User: The target is a VapC family toxin from a Methylococcaceae type II toxin-antitoxin system: MKHYLLDTNILIYYFNGNMECAVKDKVSKLIRESFQISIISKMEFLGFPFNLQERQKAEQFVECATIRSLSDEIVQHVIDIRKGKSIKLPDAIIAATAVQYSAILVTRNTKDFKALALETYNPFDGD

The starting nanobody is: QVQLVESGGGVVQPGRSLRLSCAASGFIFNIFRMGWYRQAPGKQRELVASIFGALEITNYADSVKGRFTISRDNSKNTMYLQMNSLKPEDTAVYYCATDIVDGETYRVYKHWGQGTQVTVSS

The two are predicted to dock like this:
């Protein structure tokens, strides 16, 4: 029933395989329940200089996700967020996407999203 | 803030083997790829072998294919280069390197170790 949206850094760390086993297990559970990312995170992730084999795997991984494109509703959320808080545009889009879809934002940087009407989860906490 | 510690270099006779190690520590979560490069006197630094962590995707220079094997122990964040059937042409300083993703800009940059000398001579 819970919906999760991963920020770009969580996507990168998970794909690169550098998470500790306990953290990787937590993120794997979230992905099995709900694997959502913003279109911004797809752009940032697939823009890395992968070689051919790496790119094929990265594209296959992203294809498992539900990709949330921009919409007029998300754009309005971005505008509203940026009126009240100094936040980088990519992060604002990711947050607005999570708000629109009532998703828990999975991120290491929960402080950046404080005071938004948005639930966050840091899988690195408690380690 | 990644730190790389190389070991395993030395002087060996042709046909013998060496195993190089590179241990990564510090903020390792944004390591993208690890690799070995070498530089012989008067020549440019060249890629020898690389490995992409969790996927263990490997690439080798043509000159070392079939003789060298790159591997990684993810539990220790340590990369190895097994160098078999060494030739005098393999004489070089060998450098561990990592491709690192900047968490703010998502640009990729390379971080280098200090190098370890491998000398193959009779």

Where do they meet?

Reply: The site includes the target's helical stretch from Thr8 to Asn16, its loop residues Phe48 to Phe50, and its acidic Glu44 and Glu54. All three of the binder's variable loops, the CDRs, take part. Every structure and outcome here is inferred by computation rather than measured.

User: What does G103Y+Y106R do in CDR3?

Reply: The pair is predicted to strengthen binding, and this design becomes the incumbent, the best so far and the base for further substitutions. Binder Tyr103 keeps glycine's backbone hydrogen bond to target Asn9 and adds packing against Asn9, Ile12 and Tyr13. Binder Arg106, like the tyrosine it replaces, lies against target Thr8, Glu44 and Phe48, but also hydrogen-bonds to Asn9 and forms salt bridges with Glu44 and Asp91. Both added surface and complementary charge plausibly help, though this step cannot separate them.

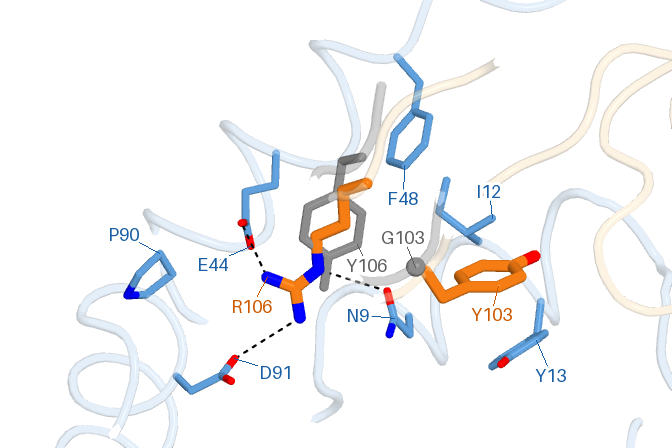
G103Y+Y106R is shown with old side chains in gray, new ones in orange and target residues, including Ile12, Tyr13, Glu44 and Asp91, in blue. Throughout, dashed lines are the polar contacts of just the one model drawn; the description keeps to bonds found in a majority of the models.

User: What about I31S+R33N in CDR1?

Reply: Predicted binding weakens sharply, so the incumbent stays. Binder Ile31 has a backbone hydrogen bond to target Asn18, while binder Arg33 pairs with target Glu54 and hydrogen-bonds to the backbone of Pro49. The variant cannot be placed reliably, leaving its contacts, and each substitution's share of the loss, unknown.

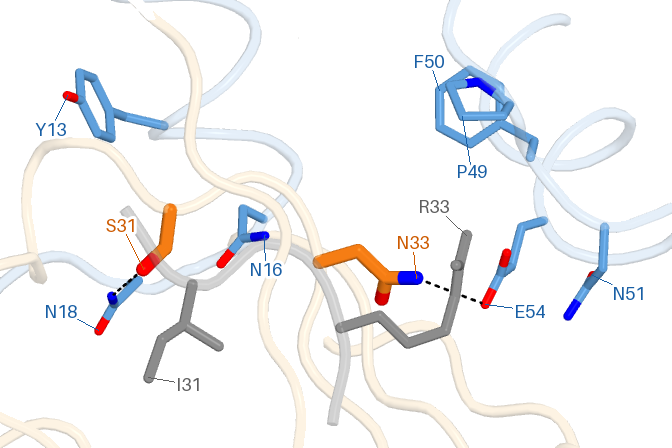
I31S+R33N is shown with target Asn18, Pro49 and Glu54.

User: And R33S+R106H?

Reply: This is predicted to weaken binding greatly and is dropped. No dependable arrangement emerges. Both replaced arginines form salt bridges with the target in the incumbent, so lost charge pairing is a likely cause.

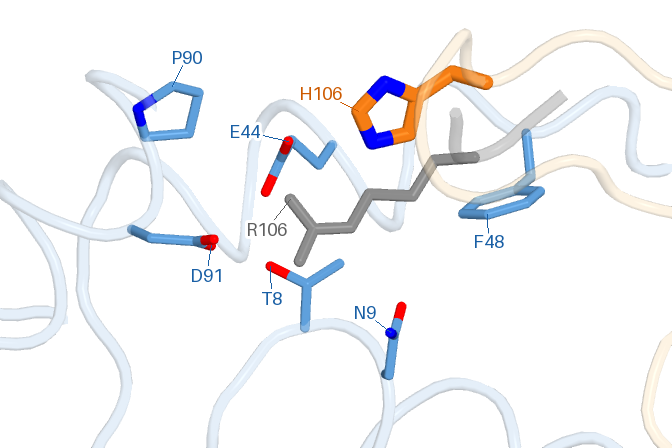
R106H appears near target Glu44, Phe48 and Asp91, with the variant laid onto the earlier design's pose.

User: How does F29E in CDR1 fare?

Reply: It strengthens predicted binding and joins the incumbent. Binder Phe29 only grazes target Tyr13, Asn18 and Arg108, whereas Glu29 forms a salt bridge with that arginine. A charge partner seems more useful here than a loosely seated ring.

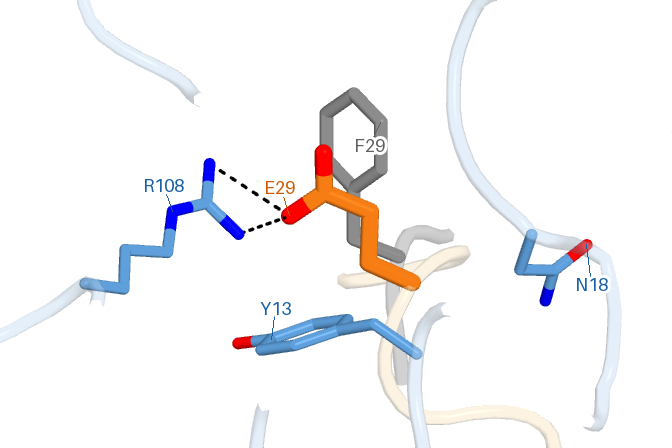
F29E is shown with target Tyr13, Asn18 and Arg108.

User: What happens with R33Q?

Reply: Binding is predicted to be much weaker, so Arg33 stays. Glutamine merely brushes target Glu54, without the salt bridge or the hydrogen bond to Pro49, and binder Ala54 loses contact with target Gly17. This single substitution suggests that polarity cannot replace arginine's reach and charge.

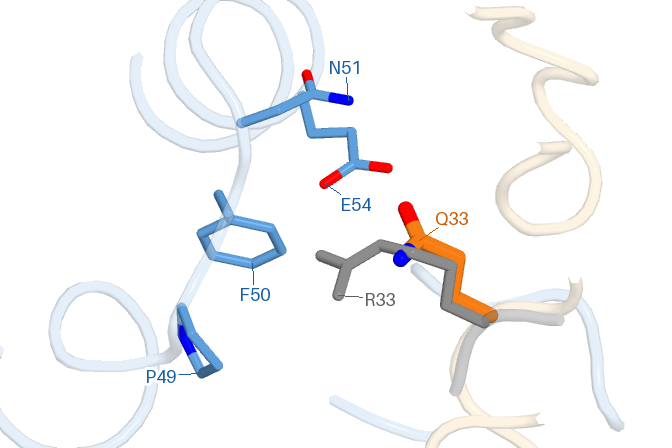
R33Q is shown with target Pro49 and Glu54.

User: And Y103F?

Reply: Predicted binding is essentially unchanged, and the incumbent keeps tyrosine. Phenylalanine preserves the backbone hydrogen bond to target Asn9 and the packing against Asn9, Ile12 and Tyr13, so the hydroxyl appears dispensable in this design.

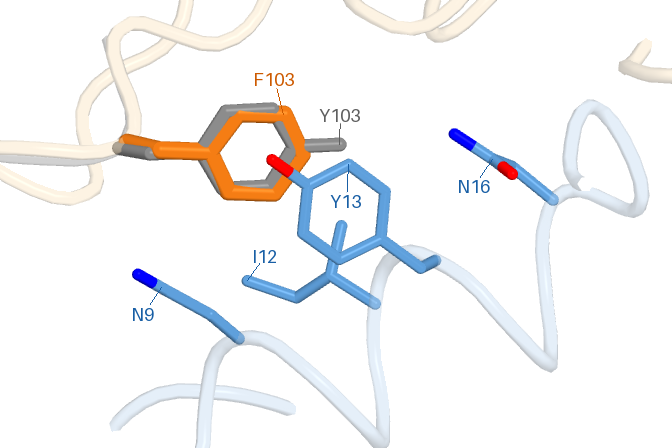
Y103F is shown with target Asn9, Ile12 and Tyr13.

User: What does R106P do?

Reply: It is predicted to weaken binding severely and is discarded. The binder's placement becomes uncertain. Proline cannot reproduce arginine's salt bridges to target Glu44 and Asp91, and its rigid backbone may also distort CDR3.

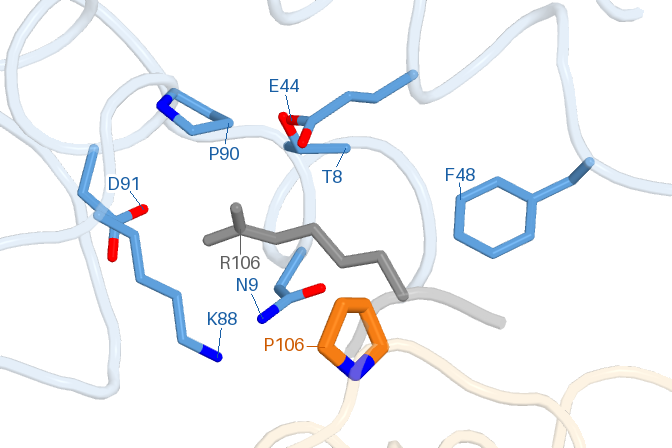
R106P is shown with target Asn9, Glu44 and Asp91.

User: And R106E?

Reply: Modelled binding weakens, leaving the incumbent in place. Glutamate puts a negative charge beside target Glu44, probably turning attraction into repulsion. Binder Glu29, Phe32 and Glu104 also lose interactions with target Arg108, Phe50 and Lys88, respectively.

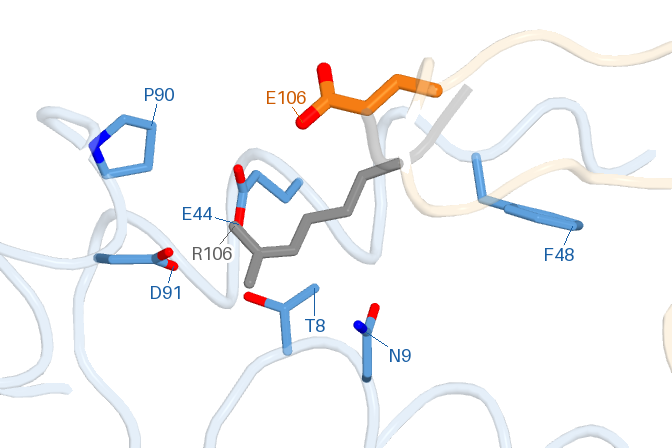
R106E is shown with target Glu44, Phe48 and Asp91.

User: How about Y103L?

Reply: The prediction is weaker binding, so tyrosine remains. Leucine still rests against target Asn9 and Tyr13 but loses Ile12 and the backbone hydrogen bond to Asn9. New contacts from binder Glu29 and Leu55 apparently do not compensate. A broad ring may cover this helix better than a branched side chain.

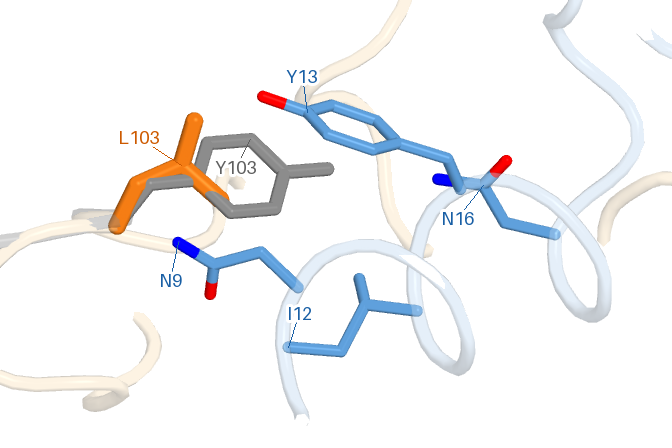
Y103L is shown with target Asn9, Ile12 and Tyr13.

User: What follows from R33E?

Reply: A large loss of predicted binding follows, and the incumbent stands. There is no trustworthy structure to inspect, but the substitution puts an acid where arginine pairs with target Glu54, making repulsion a reasonable inference.

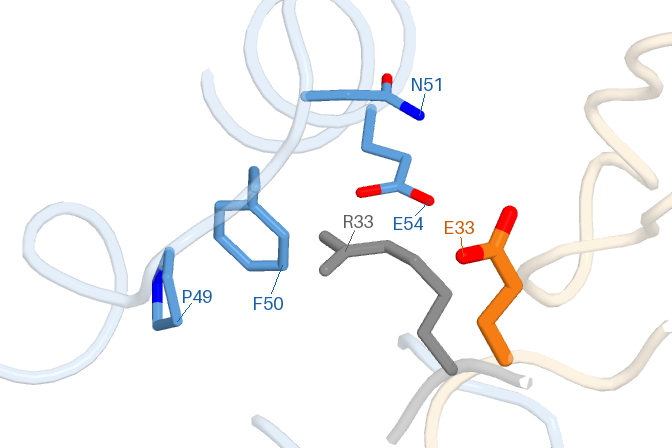
R33E is shown with target Pro49 and Glu54.

User: And Y103F+R106G?

Reply: Together they are predicted to weaken binding greatly, and neither is kept. The complex is too uncertain to assign contacts. Since Y103F alone changes little, suspicion falls on glycine, which removes the side chain reaching target Glu44 and Asp91 and may loosen the loop.

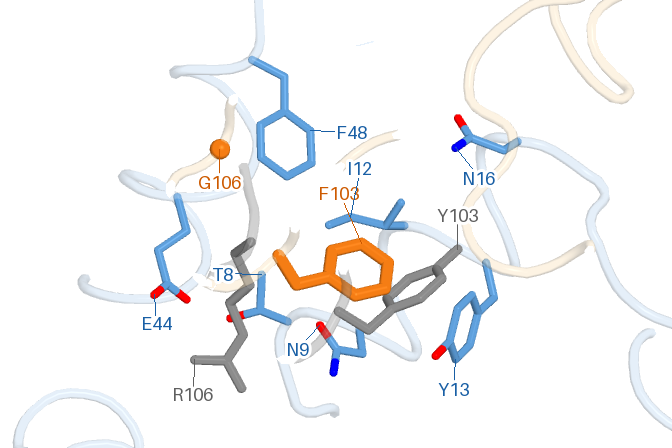
Y103F+R106G is shown with target Asn9, Ile12, Tyr13 and Glu44.

User: What about Y103F+R106Y?

Reply: This step weakens predicted binding and is set aside. Binder Tyr106 contacts target Thr8, Ile12, Glu44 and Phe48 and hydrogen-bonds to Asn9, but makes no salt bridges. Binder Phe103 keeps its packing while losing its backbone hydrogen bond. With Y103F neutral alone, the likely lesson is that packing at 106 does not replace charge.

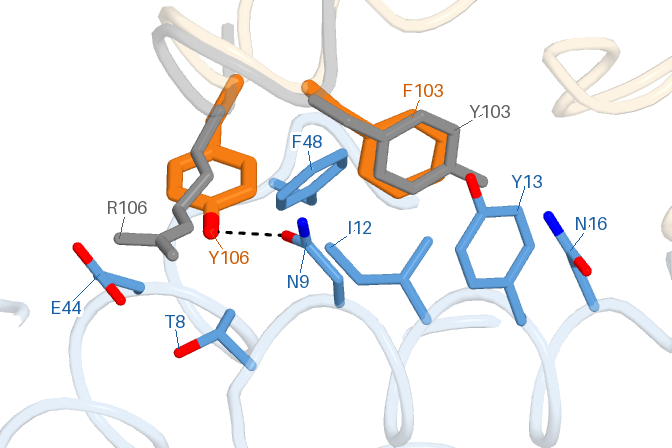
Y103F+R106Y is shown with target Thr8, Asn9, Ile12, Glu44 and Phe48.

User: How does Y103H compare?

Reply: Binding is expected to weaken, so the incumbent holds. Histidine keeps the backbone hydrogen bond to target Asn9 but not the packing against Asn9, Ile12 and Tyr13. Binder Glu29 and Asn30 pick up contacts with target Tyr13, while binder Glu104 loses its salt bridge to target Lys88. The smaller, more polar ring seems a poorer match for this patch.

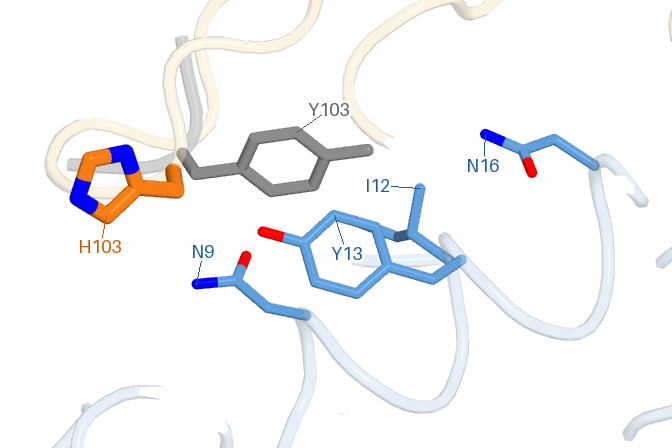
Y103H is shown with target Asn9, Ile12 and Tyr13.

User: What does I100L+D102N do in CDR3?

Reply: It is predicted to strengthen binding, and both substitutions enter the incumbent. Neither position touches the target consistently, before or after, and binder Glu104 loses its salt bridge to target Lys88. The contacts do not explain this gain.

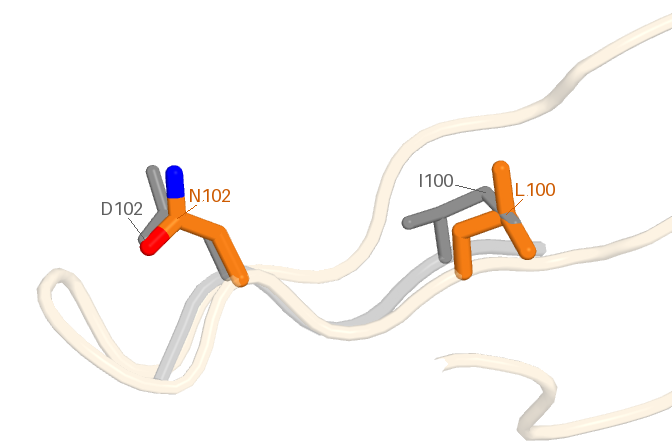
I100L+D102N is shown with no target residue near enough to draw.

User: And R33K+F52L, across CDR1 and CDR2?

Reply: Computed binding weakens, and the pair is dropped. Binder Lys33 preserves arginine's interactions with target Pro49 and Glu54. Binder Phe52 lies against target Phe15, Asn16, Phe50 and Glu54, whereas leucine reaches only Glu54. That points toward the lost ring, although neither substitution is tested alone.

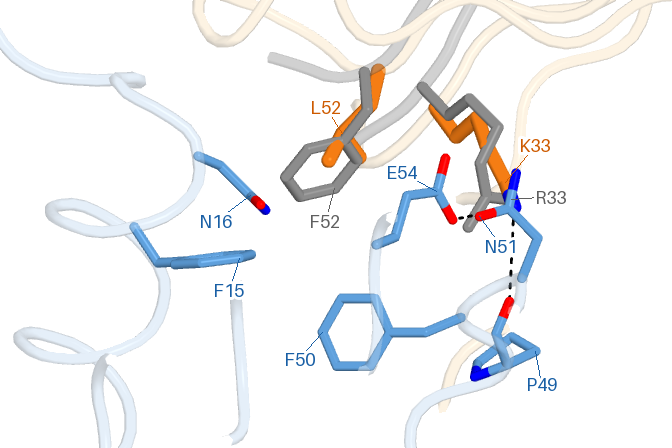
R33K+F52L is shown with target Phe15, Pro49, Phe50 and Glu54.

User: What happens with R106A?

Reply: It is predicted to weaken binding, so arginine stays. Alanine retains only the contact with target Phe48, and binder Tyr103 loses its hold on target Asn9 while gaining Phe48. Arginine may therefore help position the loop as well as supply charge.

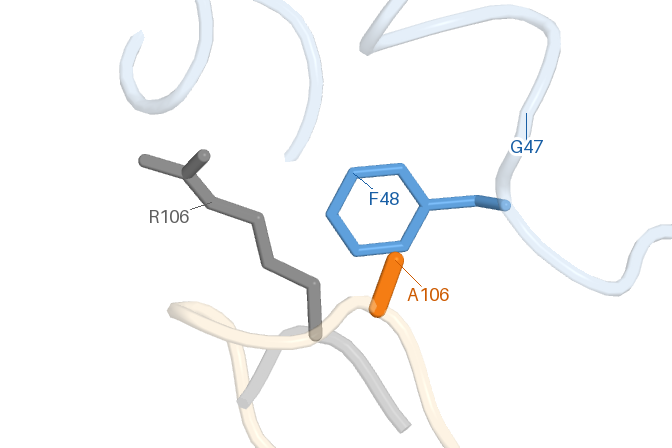
R106A appears near target Gly47 and Phe48, with the old binder laid onto the new pose.

User: How about G53T in CDR2?

Reply: Predicted binding strengthens, making this the incumbent. Like glycine, threonine only skims target Asn16. Elsewhere, binder Ala54, Tyr103 and Arg106 gain packing against target Asn16, Asn18 and Ile12, respectively, while some interactions disappear, including the salt bridge from binder Glu29 to target Arg108. The benefit may be indirect, through a small change in how the binder sits.

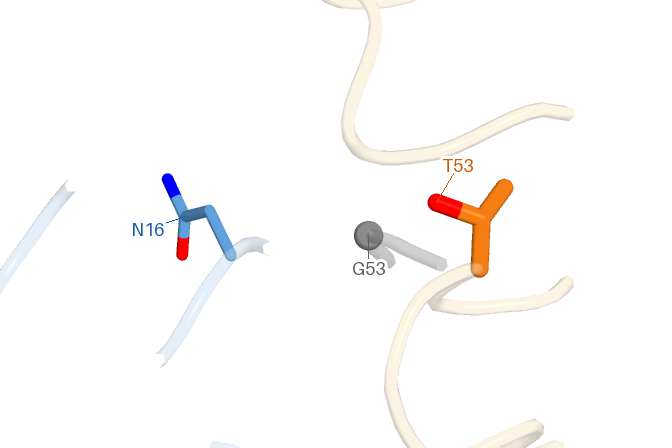
G53T is shown with target Asn16.

User: Which design is best overall?

Reply: The one carrying F29E+G53T+I100L+D102N+G103Y+Y106R is predicted to bind far more strongly than the start, with a confidently modelled interface. Its sequence is: QVQLVESGGGVVQPGRSLRLSCAASGFIENIFRMGWYRQAPGKQRELVASIFTALEITNYADSVKGRFTISRDNSKNTMYLQMNSLKPEDTAVYYCATDLVNYETRRVYKHWGQGTQVTVSS

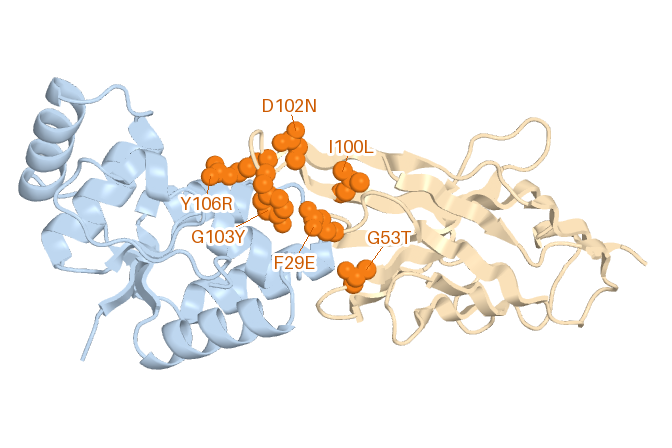
The whole final complex shows the target in pale blue, the binder in pale orange and side chains that differ from the start as orange spheres.

User: What does this target want from a binder?

Reply: The predictions favor long, positive side chains facing its acids: binder Arg33 at target Glu54 and the Pro49 backbone, and binder Arg106 at target Glu44 and Asn9. They also favor tyrosine or phenylalanine at binder position 103, covering target Ile12 and Tyr13, and probably an aromatic ring at binder position 52, beside target Phe15. Binder Phe32, Val101 and Val108 supply nonpolar contact with target Phe48, and binder Leu55 and Ile57 meet target Lys57, though these positions go untested.

Glu29, Thr53 and the Leu100 and Asn102 pair are also favored in the binder, but their final contacts give no clear side-chain rule. The predictions argue against neutral or acidic replacements for either arginine, especially at 33, against proline and probably glycine at 106, and against leucine or histidine at 103.